# Tuning a nanobody against antitermination protein Q

The target was a putative antitermination protein Q from Escherichia coli, possibly just one domain of it. The site combined residues near the N-terminus, including Arg10, a loop around Pro43, and a C-terminal stretch carrying Trp122.

Target sequence: MRDIQMVLERWGAWAASGNTGVDYSPIAAGFKGLLPSTAKPRPACSDDDGLIIENCLTRLKKKKPDEYSLLVAHYLLRISKRQIARTRKKSEKAIRIEMQIAEGFIDGCLSMLGVRLEMDDWLPKKVKND

Starting nanobody: QVQLVESGGGLVQAGGSLRLSCAASGRTSNIRNMGWFRQAPGKEREFVAVVEVRTGGTDYAHSVKGRFTISRDNAKNTVYLQMNSLKPEDTAVYYCAVRVLESRGSYTDYWGQGTQVTVSS

Co-folded model of the target and the binder:
């Protein structure tokens, strides 16, 4: 079972450092002044993996734009769930639940496509939740 | 095209420490990632840690986070795994691996021969 959180961490590093063709500035503007200035580097995914994950994210954006914004804010912009909760005037628990739903959507897209990511061999295996 | 030489394995008591080393030679200019994997008897090989060469970004398996540290020598194509607070369940053959970016944009992985780490109780 793929660790979707680590997948999205690798996507976020790739998207933040590369030219993805996607404009994240509207989401970044909602967190101006909250963006971390000294976050530690993360390994990026490959371009091939990044494009596959971006396709799944585009589908999420069309169906659930608020959930898409959560993934961008947390994994690309590196805003903590606590800060997202403050900005959206919601509890941290509510943000964690919404984040899990968004993560599950991307995980479901990847499973449905049946794709093997190049990063998969370099990720820990995660026990499936019952 | 990439040769890996691992060292530093051995027998250690629970709670002890070991430092693994892996020197890469050959065609090393396109190495993107250097990492460590391990395989215990009767189990599948598992990811332990990775460092991204260009950025220094690191990541770890959940079971070793906080106890193991991956690092790289600036002057050499050498990656290290500092293993602290070792437990019997860390007993495994540890493999160095590198991921090379090929000209067509795909990855090729190269593996070391493995070094045994045994943690006694």
């Amino acid at each position: 079972m793929r660790d979707i959180q680590m997948v999205l961490e690798r996507w976020g590093a790739w998207a933040a450092s590369g030219n993805t063709g996607v404009d994240y500035s509207p989401i970044a503007a909602g967190f101006k002044g909250l963006l971390p200035s000294t976050a530690k580097p993360r390994p990026a995914c490959s371009d091939d993996d990044g494009l596959i994950i971006e396709n799944c994210l585009t589908r999420l954006k069309k169906k659930k734009p608020d959930e898409y914004s959560l993934l961008v804010a947390h994994y690309l912009l590196r805003i903590s769930k606590r800060q997202i909760a403050r900005t959206r005037k919601k509890s941290e628990k509510a943000i964690r639940i919404e984040m899990q739903i968004a993560e599950g959507f991307i995980d479901g897209c990847l499973s449905m496509l049946g794709v093997r990511l190049e990063m998969d061999d370099w990720l820990p295996k995660k026990v499936k939740n019952d | 095209q990439v040769q890996l030489v691992e060292s530093g394995g051995g027998l250690v008591q629970a709670g002890g420490s070991l430092r693994l080393s892996c020197a890469a030679s050959g065609r090393t200019s396109n190495i993107r990632n250097m990492g460590w994997f391990r395989q215990a008897p009767g189990k599948e090989r598992e990811f332990v840690a990775v460092v991204e060469v260009r950025t220094g970004g690191t990541d770890y398996a959940h079971s070793v986070k906080g106890r193991f540290t991956i690092s790289r020598d600036n002057a050499k194509n050498t990656v290290y795994l500092q293993m602290n607070s070792l437990k019997p369940e860390d007993t495994a053959v540890y493999y160095c691996a590198v991921r090379v970016l090929e000209s067509r944009g795909s990855y090729t992985d190269y593996w070391g021969q493995g070094t045994q780490v045994t943690v006694s109780s």

Numbering ran sequentially along each chain, with no antibody scheme applied. All structures and outcomes here came from computer modelling, and none was checked by experiment. Each trial mutated the nanobody and was compared with the working design, the best version up to that point.

## The binder loops facing Pro43 and Trp122

Trial 1 combined Asp59Gln in CDR2 with Arg104Ser in CDR3. Asp59 had formed a salt bridge with the target's Arg10 and rested against its Pro43, while Arg104 had no consistent partner. The calculation strongly disfavored the pair. No reliable pose emerged, and losing the salt bridge was only one possible cause.

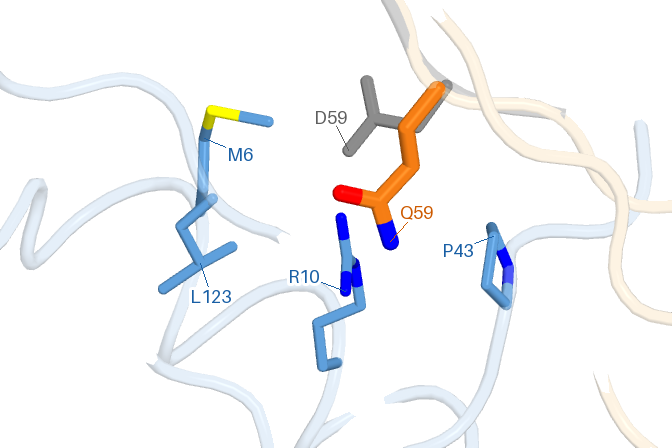
Asp59Gln overlaid on the earlier pose near target Met6, Arg10, Pro43 and Leu123, with the old side chain gray, the new one orange and target residues blue. Here and below, any dashes link polar atoms that lie close in one sampled model; the text counts only contacts that most of the models share.

Trial 2 made Gly35Leu in CDR1 and Thr58Asn in CDR2. Gly35 had grazed the target's Trp122, and Thr58 its Pro41 and Pro43. Predicted binding was far worse, and the complex could not be modelled with confidence. A leucine in place of glycine may have taken room the tryptophan needed.

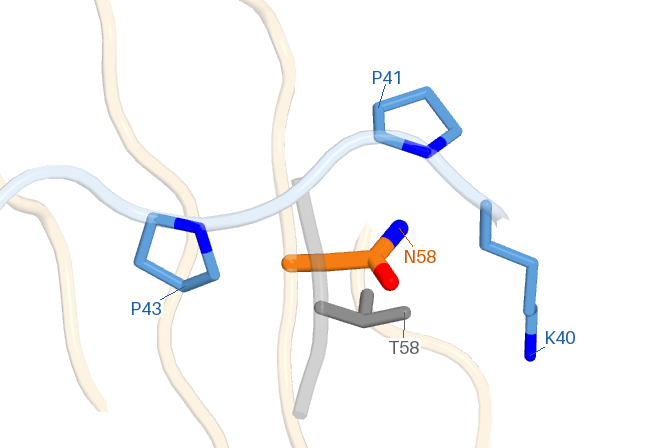
Thr58Asn beside target Lys40, Pro41 and Pro43.

Trial 3 shortened two side chains through Asn33Ser and Thr58Ala. Asn33, in CDR1, had packed against the target's Trp122, whereas Thr58 only brushed the two prolines. This variant was predicted to bind worse. Ser33 hardly reached Trp122, and Ala58 stayed in light contact with target residues Pro41 to Pro43, so thinner packing around the tryptophan was a plausible cost.

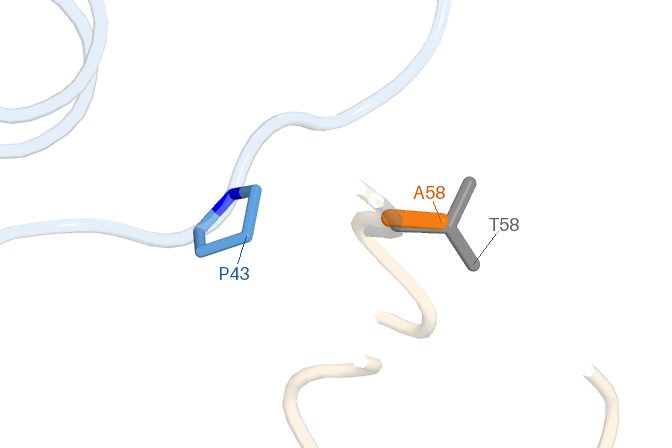
Thr58Ala next to target Pro43.

Trial 4 paired Glu52Tyr in CDR2 with Ala97Leu in CDR3. Glu52 had lain against the target's Pro43 and hydrogen-bonded to its Ala44 backbone, and Ala97 had packed on Trp122. The result was heavily disfavored by the calculation, with no dependable pose. Both replacements were bulkier, and either could have crowded a close fit.

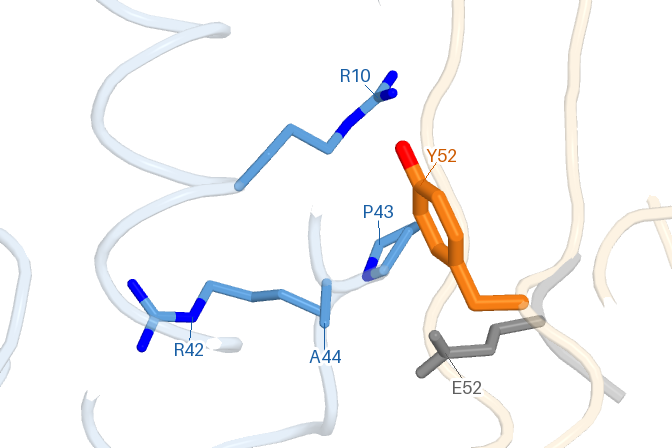
Glu52Tyr overlaid on the earlier pose, with target Arg10, Arg42, Pro43 and Ala44.

Trial 5 changed neighbors in CDR1 with Arg32Lys and Asn33Asp. Arg32 had lacked a stable contact, and Asn33 sat against the target's Trp122. The calculation favored this variant, which became the working design. Lys32 donated a hydrogen bond to the target's Ala44 backbone, while Asp33, nearly the same shape as asparagine, kept the tryptophan packing. The new bond may have helped, though neither mutation was tested alone.

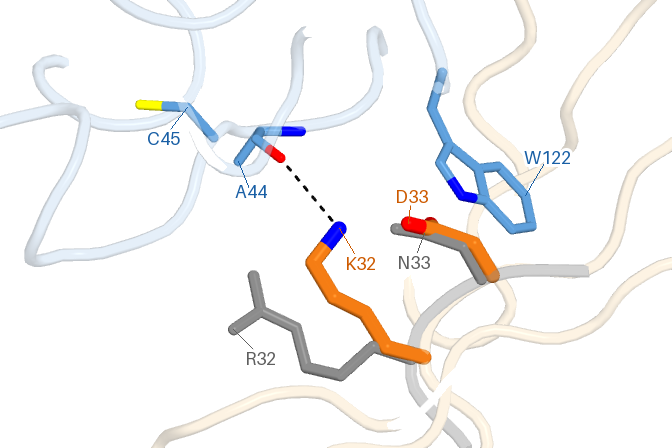
Arg32Lys and Asn33Asp with target Ala44, Cys45 and Trp122.

## CDR2 and the residues around Trp122

Trial 6 introduced Ser29Phe in CDR1 along with Glu52Leu. Ser29 had no regular contact with the target, and in the working design Glu52 packed against its Pro43. The variant was predicted to bind much worse and gave no trustworthy pose. Leucine could in principle pack on a proline, so the site may have needed glutamate's polar end, unless the added phenylalanine was responsible.

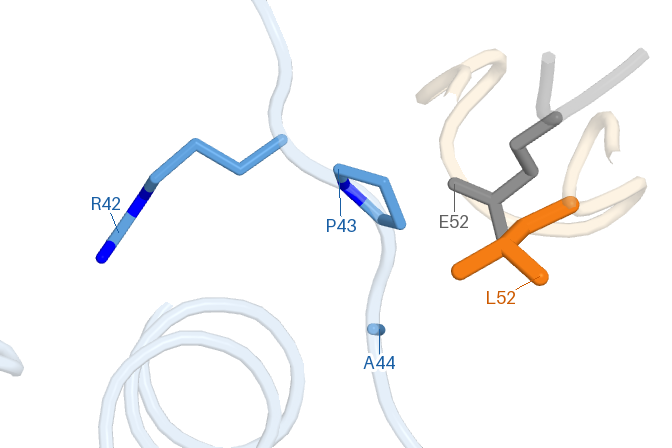
Glu52Leu alongside target Arg42, Pro43 and Ala44.

Trial 7 replaced two glycines, with Gly35Ser in CDR1 and Gly57Leu in CDR2. The first had skimmed the target's Trp122, and the second its Pro41, Arg42 and Pro43. Predicted binding fell sharply, and the binding mode became uncertain. Glycine fits tight spaces and allows backbone angles that other residues resist, and either property could have mattered.

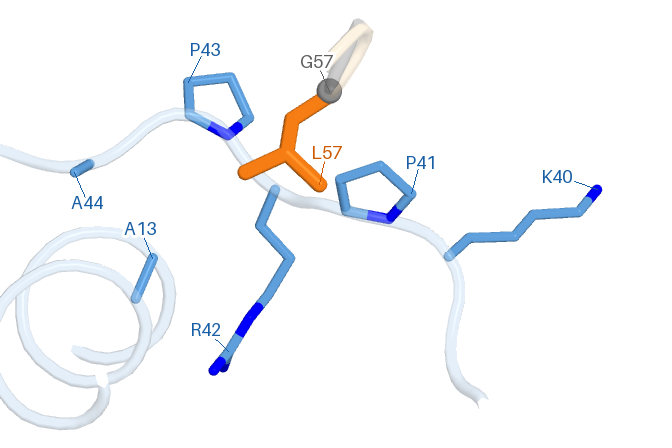
Gly57Leu overlaid on the earlier pose, with target Ala13 and Lys40 through Ala44.

Trial 8 put two valines into CDR1, Asp33Val and Met34Val. Asp33 had packed on the target's Trp122, which Met34 only just touched. The calculation disfavored them by a wide margin. Both valines kept similar contacts with Trp122, but the binder's Lys32 lost its hydrogen bond to target Ala44. Residue 34 usually points into a nanobody's core, so a shorter, branched side chain might have shifted the loop.

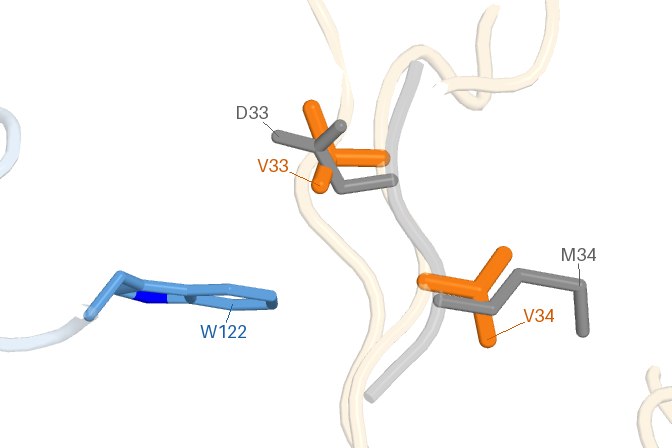
Asp33Val and Met34Val near target Trp122.

Trial 9 tried Asp33Met and Thr58Met, at one position lying against the target's Trp122 and another grazing its Pro41 and Pro43. Predicted binding was about unchanged, and the working design stayed. Each methionine reproduced the old contacts. The bond from binder Lys32 to target Ala44 disappeared again, suggesting that its loss alone did not explain trial 8. Position 33 apparently did not require a charge.

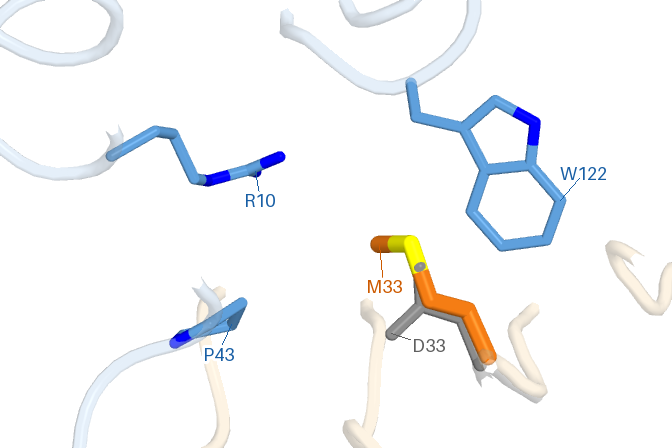
Asp33Met with target Arg10, Pro43 and Trp122.

Trial 10 combined Asp33Met with Asp59Trp. Asp33 had rested on the target's Trp122, while Asp59 packed on its Met6 and Pro43 and paired with Arg10. This design was predicted to bind far worse, and no convincing pose was found. Since Met33 had been tolerated in trial 9, suspicion fell on the tryptophan, which may have been too large for the space.

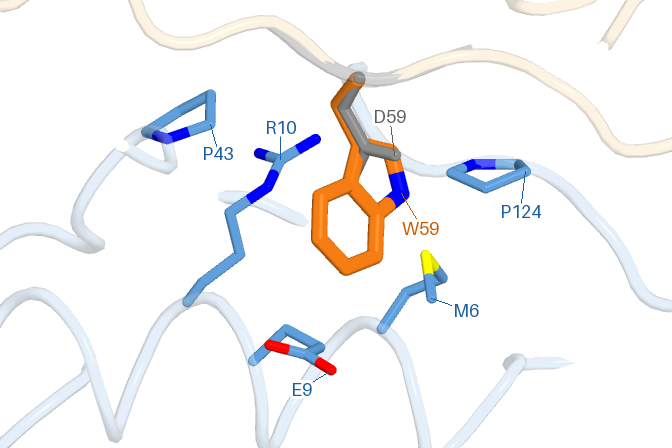
Asp59Trp overlaid on the earlier pose among target Met6, Glu9, Arg10, Pro43 and Pro124.

Trial 11 altered CDR2 with Val50Tyr and Thr55Pro. Val50 had packed against the target's Trp122, and Thr55 had lightly touched its Pro41 and Arg42. The calculation strongly disfavored the combination and left its placement unresolved. Tyrosine might have filled the space that received Trp122, or proline might have distorted the CDR2 turn.

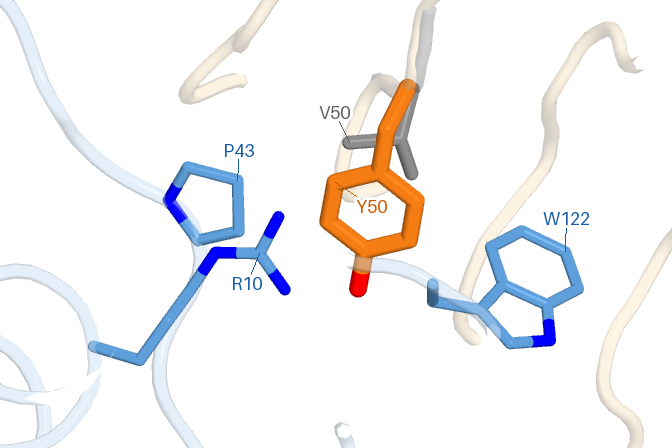
Val50Tyr overlaid on the earlier pose, with target Arg10, Pro43 and Trp122.

## CDR3 at Glu118, together with CDR2

Trial 12 made Gly57Tyr and, in CDR3, Tyr107Gly. Gly57 had brushed the target's Pro41 to Pro43, and Tyr107 had lain across its Ser46 and Glu118. Much worse binding was predicted, without a reliable pose. The pair added a ring where space was probably scarce and removed one that supplied packing, so either could have hurt.

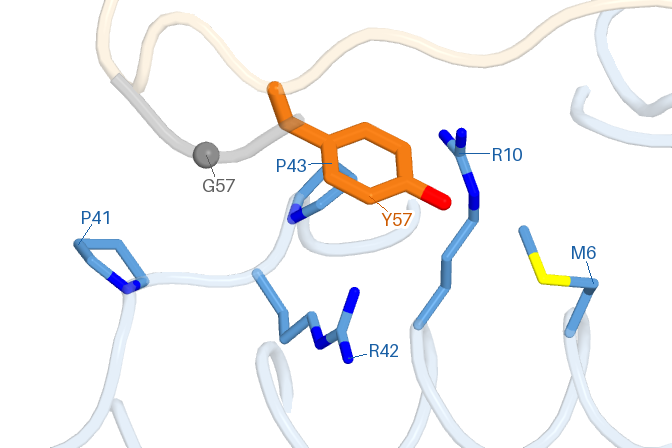
Gly57Tyr with target Met6, Arg10, Pro41, Arg42 and Pro43.

Trial 13 brought together Glu52Ile and Arg99Asn. Glu52 had packed on the target's Pro43. Arg99, in CDR3, had both hydrogen-bonded to the target's Glu118 backbone and leaned on its Trp122. The variant was heavily disfavored by the calculation, and its pose was uncertain. Asparagine was probably too short to do both of arginine's jobs, though the change at 52 clouded that reading.

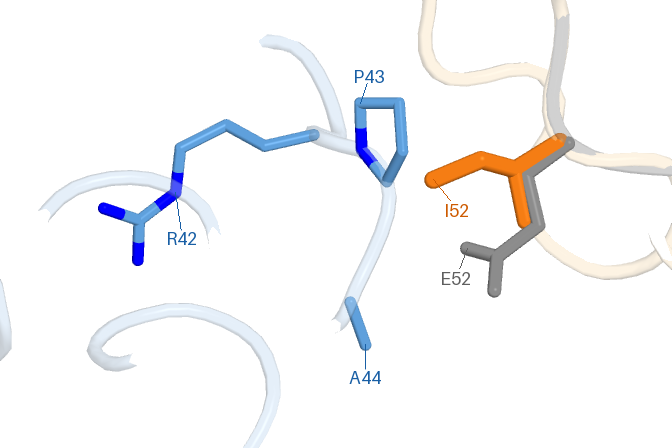
Glu52Ile overlaid on the earlier pose beside target Arg42, Pro43 and Ala44.

Trial 14 used Glu52Val and Arg99Leu, again replacing the residue on the target's Pro43 and the one spanning its Glu118 and Trp122. Predicted binding was far worse here too, with no credible pose. A leucine side chain cannot donate arginine's hydrogen bond. Every replacement for Glu52 had also been largely hydrophobic, hinting at a need for polarity, although each came with another mutation.

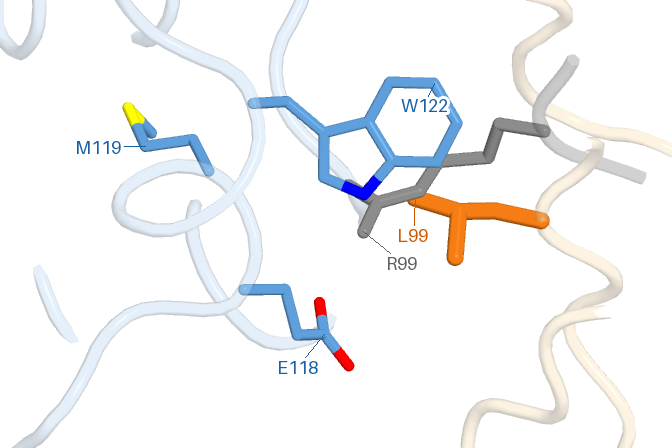
Arg99Leu near target Glu118, Met119 and Trp122.

Trial 15 stayed within CDR3, with Ala97Val and Tyr107Arg. Ala97 had contacted the target's Trp122, and Tyr107 its Ser46 and Glu118. The calculation disfavored this pair. Val97 still packed on Trp122, while Arg107 packed and formed a salt bridge with Glu118 but no longer lay on Ser46. An exposed ion pair may have been a poor trade for a broad aromatic surface, or valine may have been too bulky.

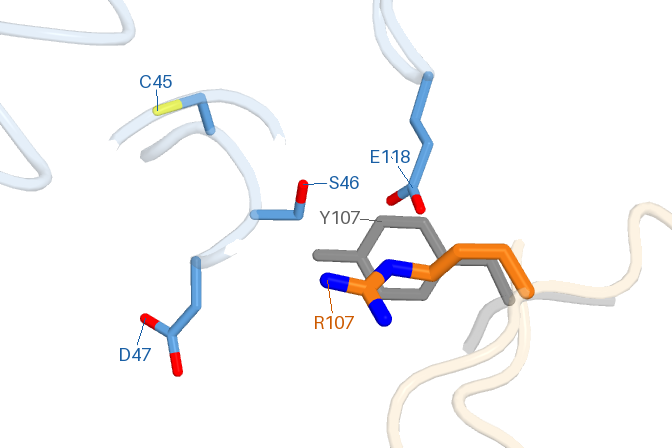
Tyr107Arg with target Cys45, Ser46, Asp47 and Glu118.

## Position 59 beside the target's Arg10

Trial 16 tested Asp59Leu with Gly105Ser in CDR3. Asp59 had its salt bridge to the target's Arg10 and packed on Met6 and Pro43, while Gly105 had no lasting contact. The variant was predicted to bind better and became the working design.

Leu59 packed against the target's Arg10 and Pro43, and Ser105 grazed its Asp47, Asp48 and Glu118. The binder's Asp33 took over the salt bridge to Arg10, although this like-charged arginine now also lay near binder Lys32. Binder Thr58 gained a backbone-to-backbone hydrogen bond with target Pro41. A closer seating of CDR2 may have accounted for the gain, but the two mutations could not be separated.

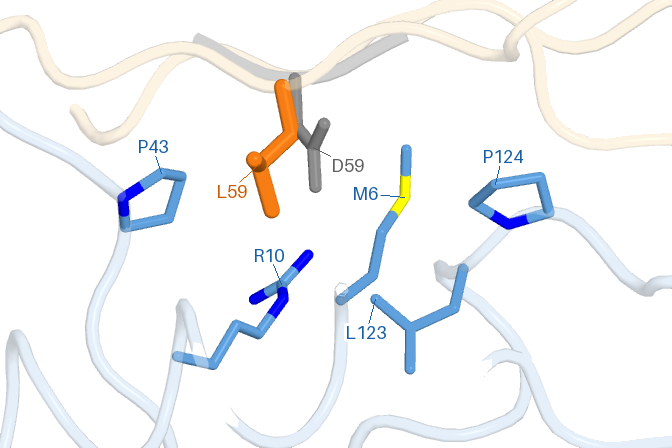
Asp59Leu among target Met6, Arg10, Pro43, Leu123 and Pro124.

Trial 17 made Leu59Gln and Arg104Ser. Leu59 had packed on the target's Arg10 and Pro43, and Arg104 still had no steady partner. The calculation favored the change, making this the working design.

Gln59 packed on the target's Met6, Arg10 and Pro43, and hydrogen-bonded to Glu9, Arg10 and the Met6 backbone. Ser104 made no consistent contact. Target Arg10 lost both its salt bridge to binder Asp33 and its closeness to binder Lys32. Glutamine's amide can donate and accept hydrogen bonds, which plausibly suited this patch of mixed charge. Yet Gln59 and Ser104 had been strongly disfavored in trial 1. Their value evidently depended on some combination of Lys32, Asp33 and Ser105, and the contacts did not reveal how.

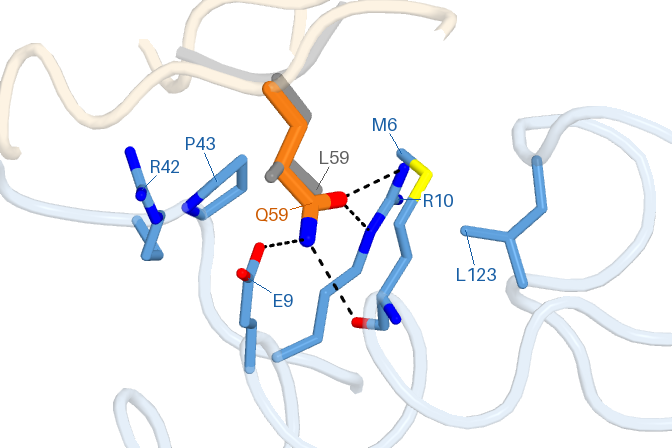
Leu59Gln with target Met6, Glu9, Arg10, Arg42, Pro43 and Leu123.

## What this target wants from a binder

The best design came from trial 17 and carried Arg32Lys, Asn33Asp, Asp59Gln, Arg104Ser and Gly105Ser. It was predicted to bind far better than the starting nanobody, with a confidently modelled interface.

Final nanobody: QVQLVESGGGLVQAGGSLRLSCAASGRTSNIKDMGWFRQAPGKEREFVAVVEVRTGGTQYAHSVKGRFTISRDNAKNTVYLQMNSLKPEDTAVYYCAVRVLESSSSYTDYWGQGTQVTVSS

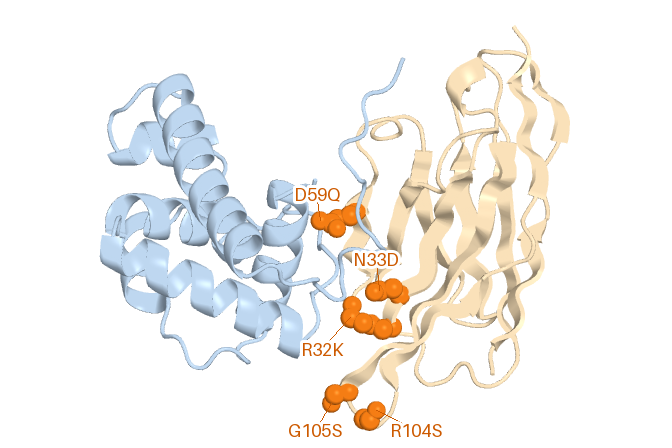
The final complex, with the target pale blue, the binder pale orange and side chains that differ from the start as orange spheres.

The predictions favored keeping the cradle around the target's Trp122, formed by binder Asp33, Phe37, Phe47, Val50, Ala97, Arg99 and Asp109. Within it, they favored compact side chains at 50 and 97, aspartate or methionine at 33, and an arginine at 99 that could also reach the target's Glu118 backbone. Nearby, the aromatic binder Tyr107 was preferred over target Ser46 and Glu118.

Along the target's Pro43 loop, the favored design made backbone hydrogen bonds through binder Lys32, Glu52 and Thr58. At binder position 59, the calculation preferred a medium-sized, neutral side chain against target Arg10, with glutamine in the best design, but only once the other loop changes were present. Framework contacts from binder His62 to target Asp3 and binder Glu44 to target Lys125 were modelled but never probed.

The predictions argued against replacing binder Gly35 or Gly57, adding large rings at 50 or 59, making 52 hydrophobic, or trading packing for a salt bridge at 107. Because every trial changed two residues, these preferences remained inferences about individual positions.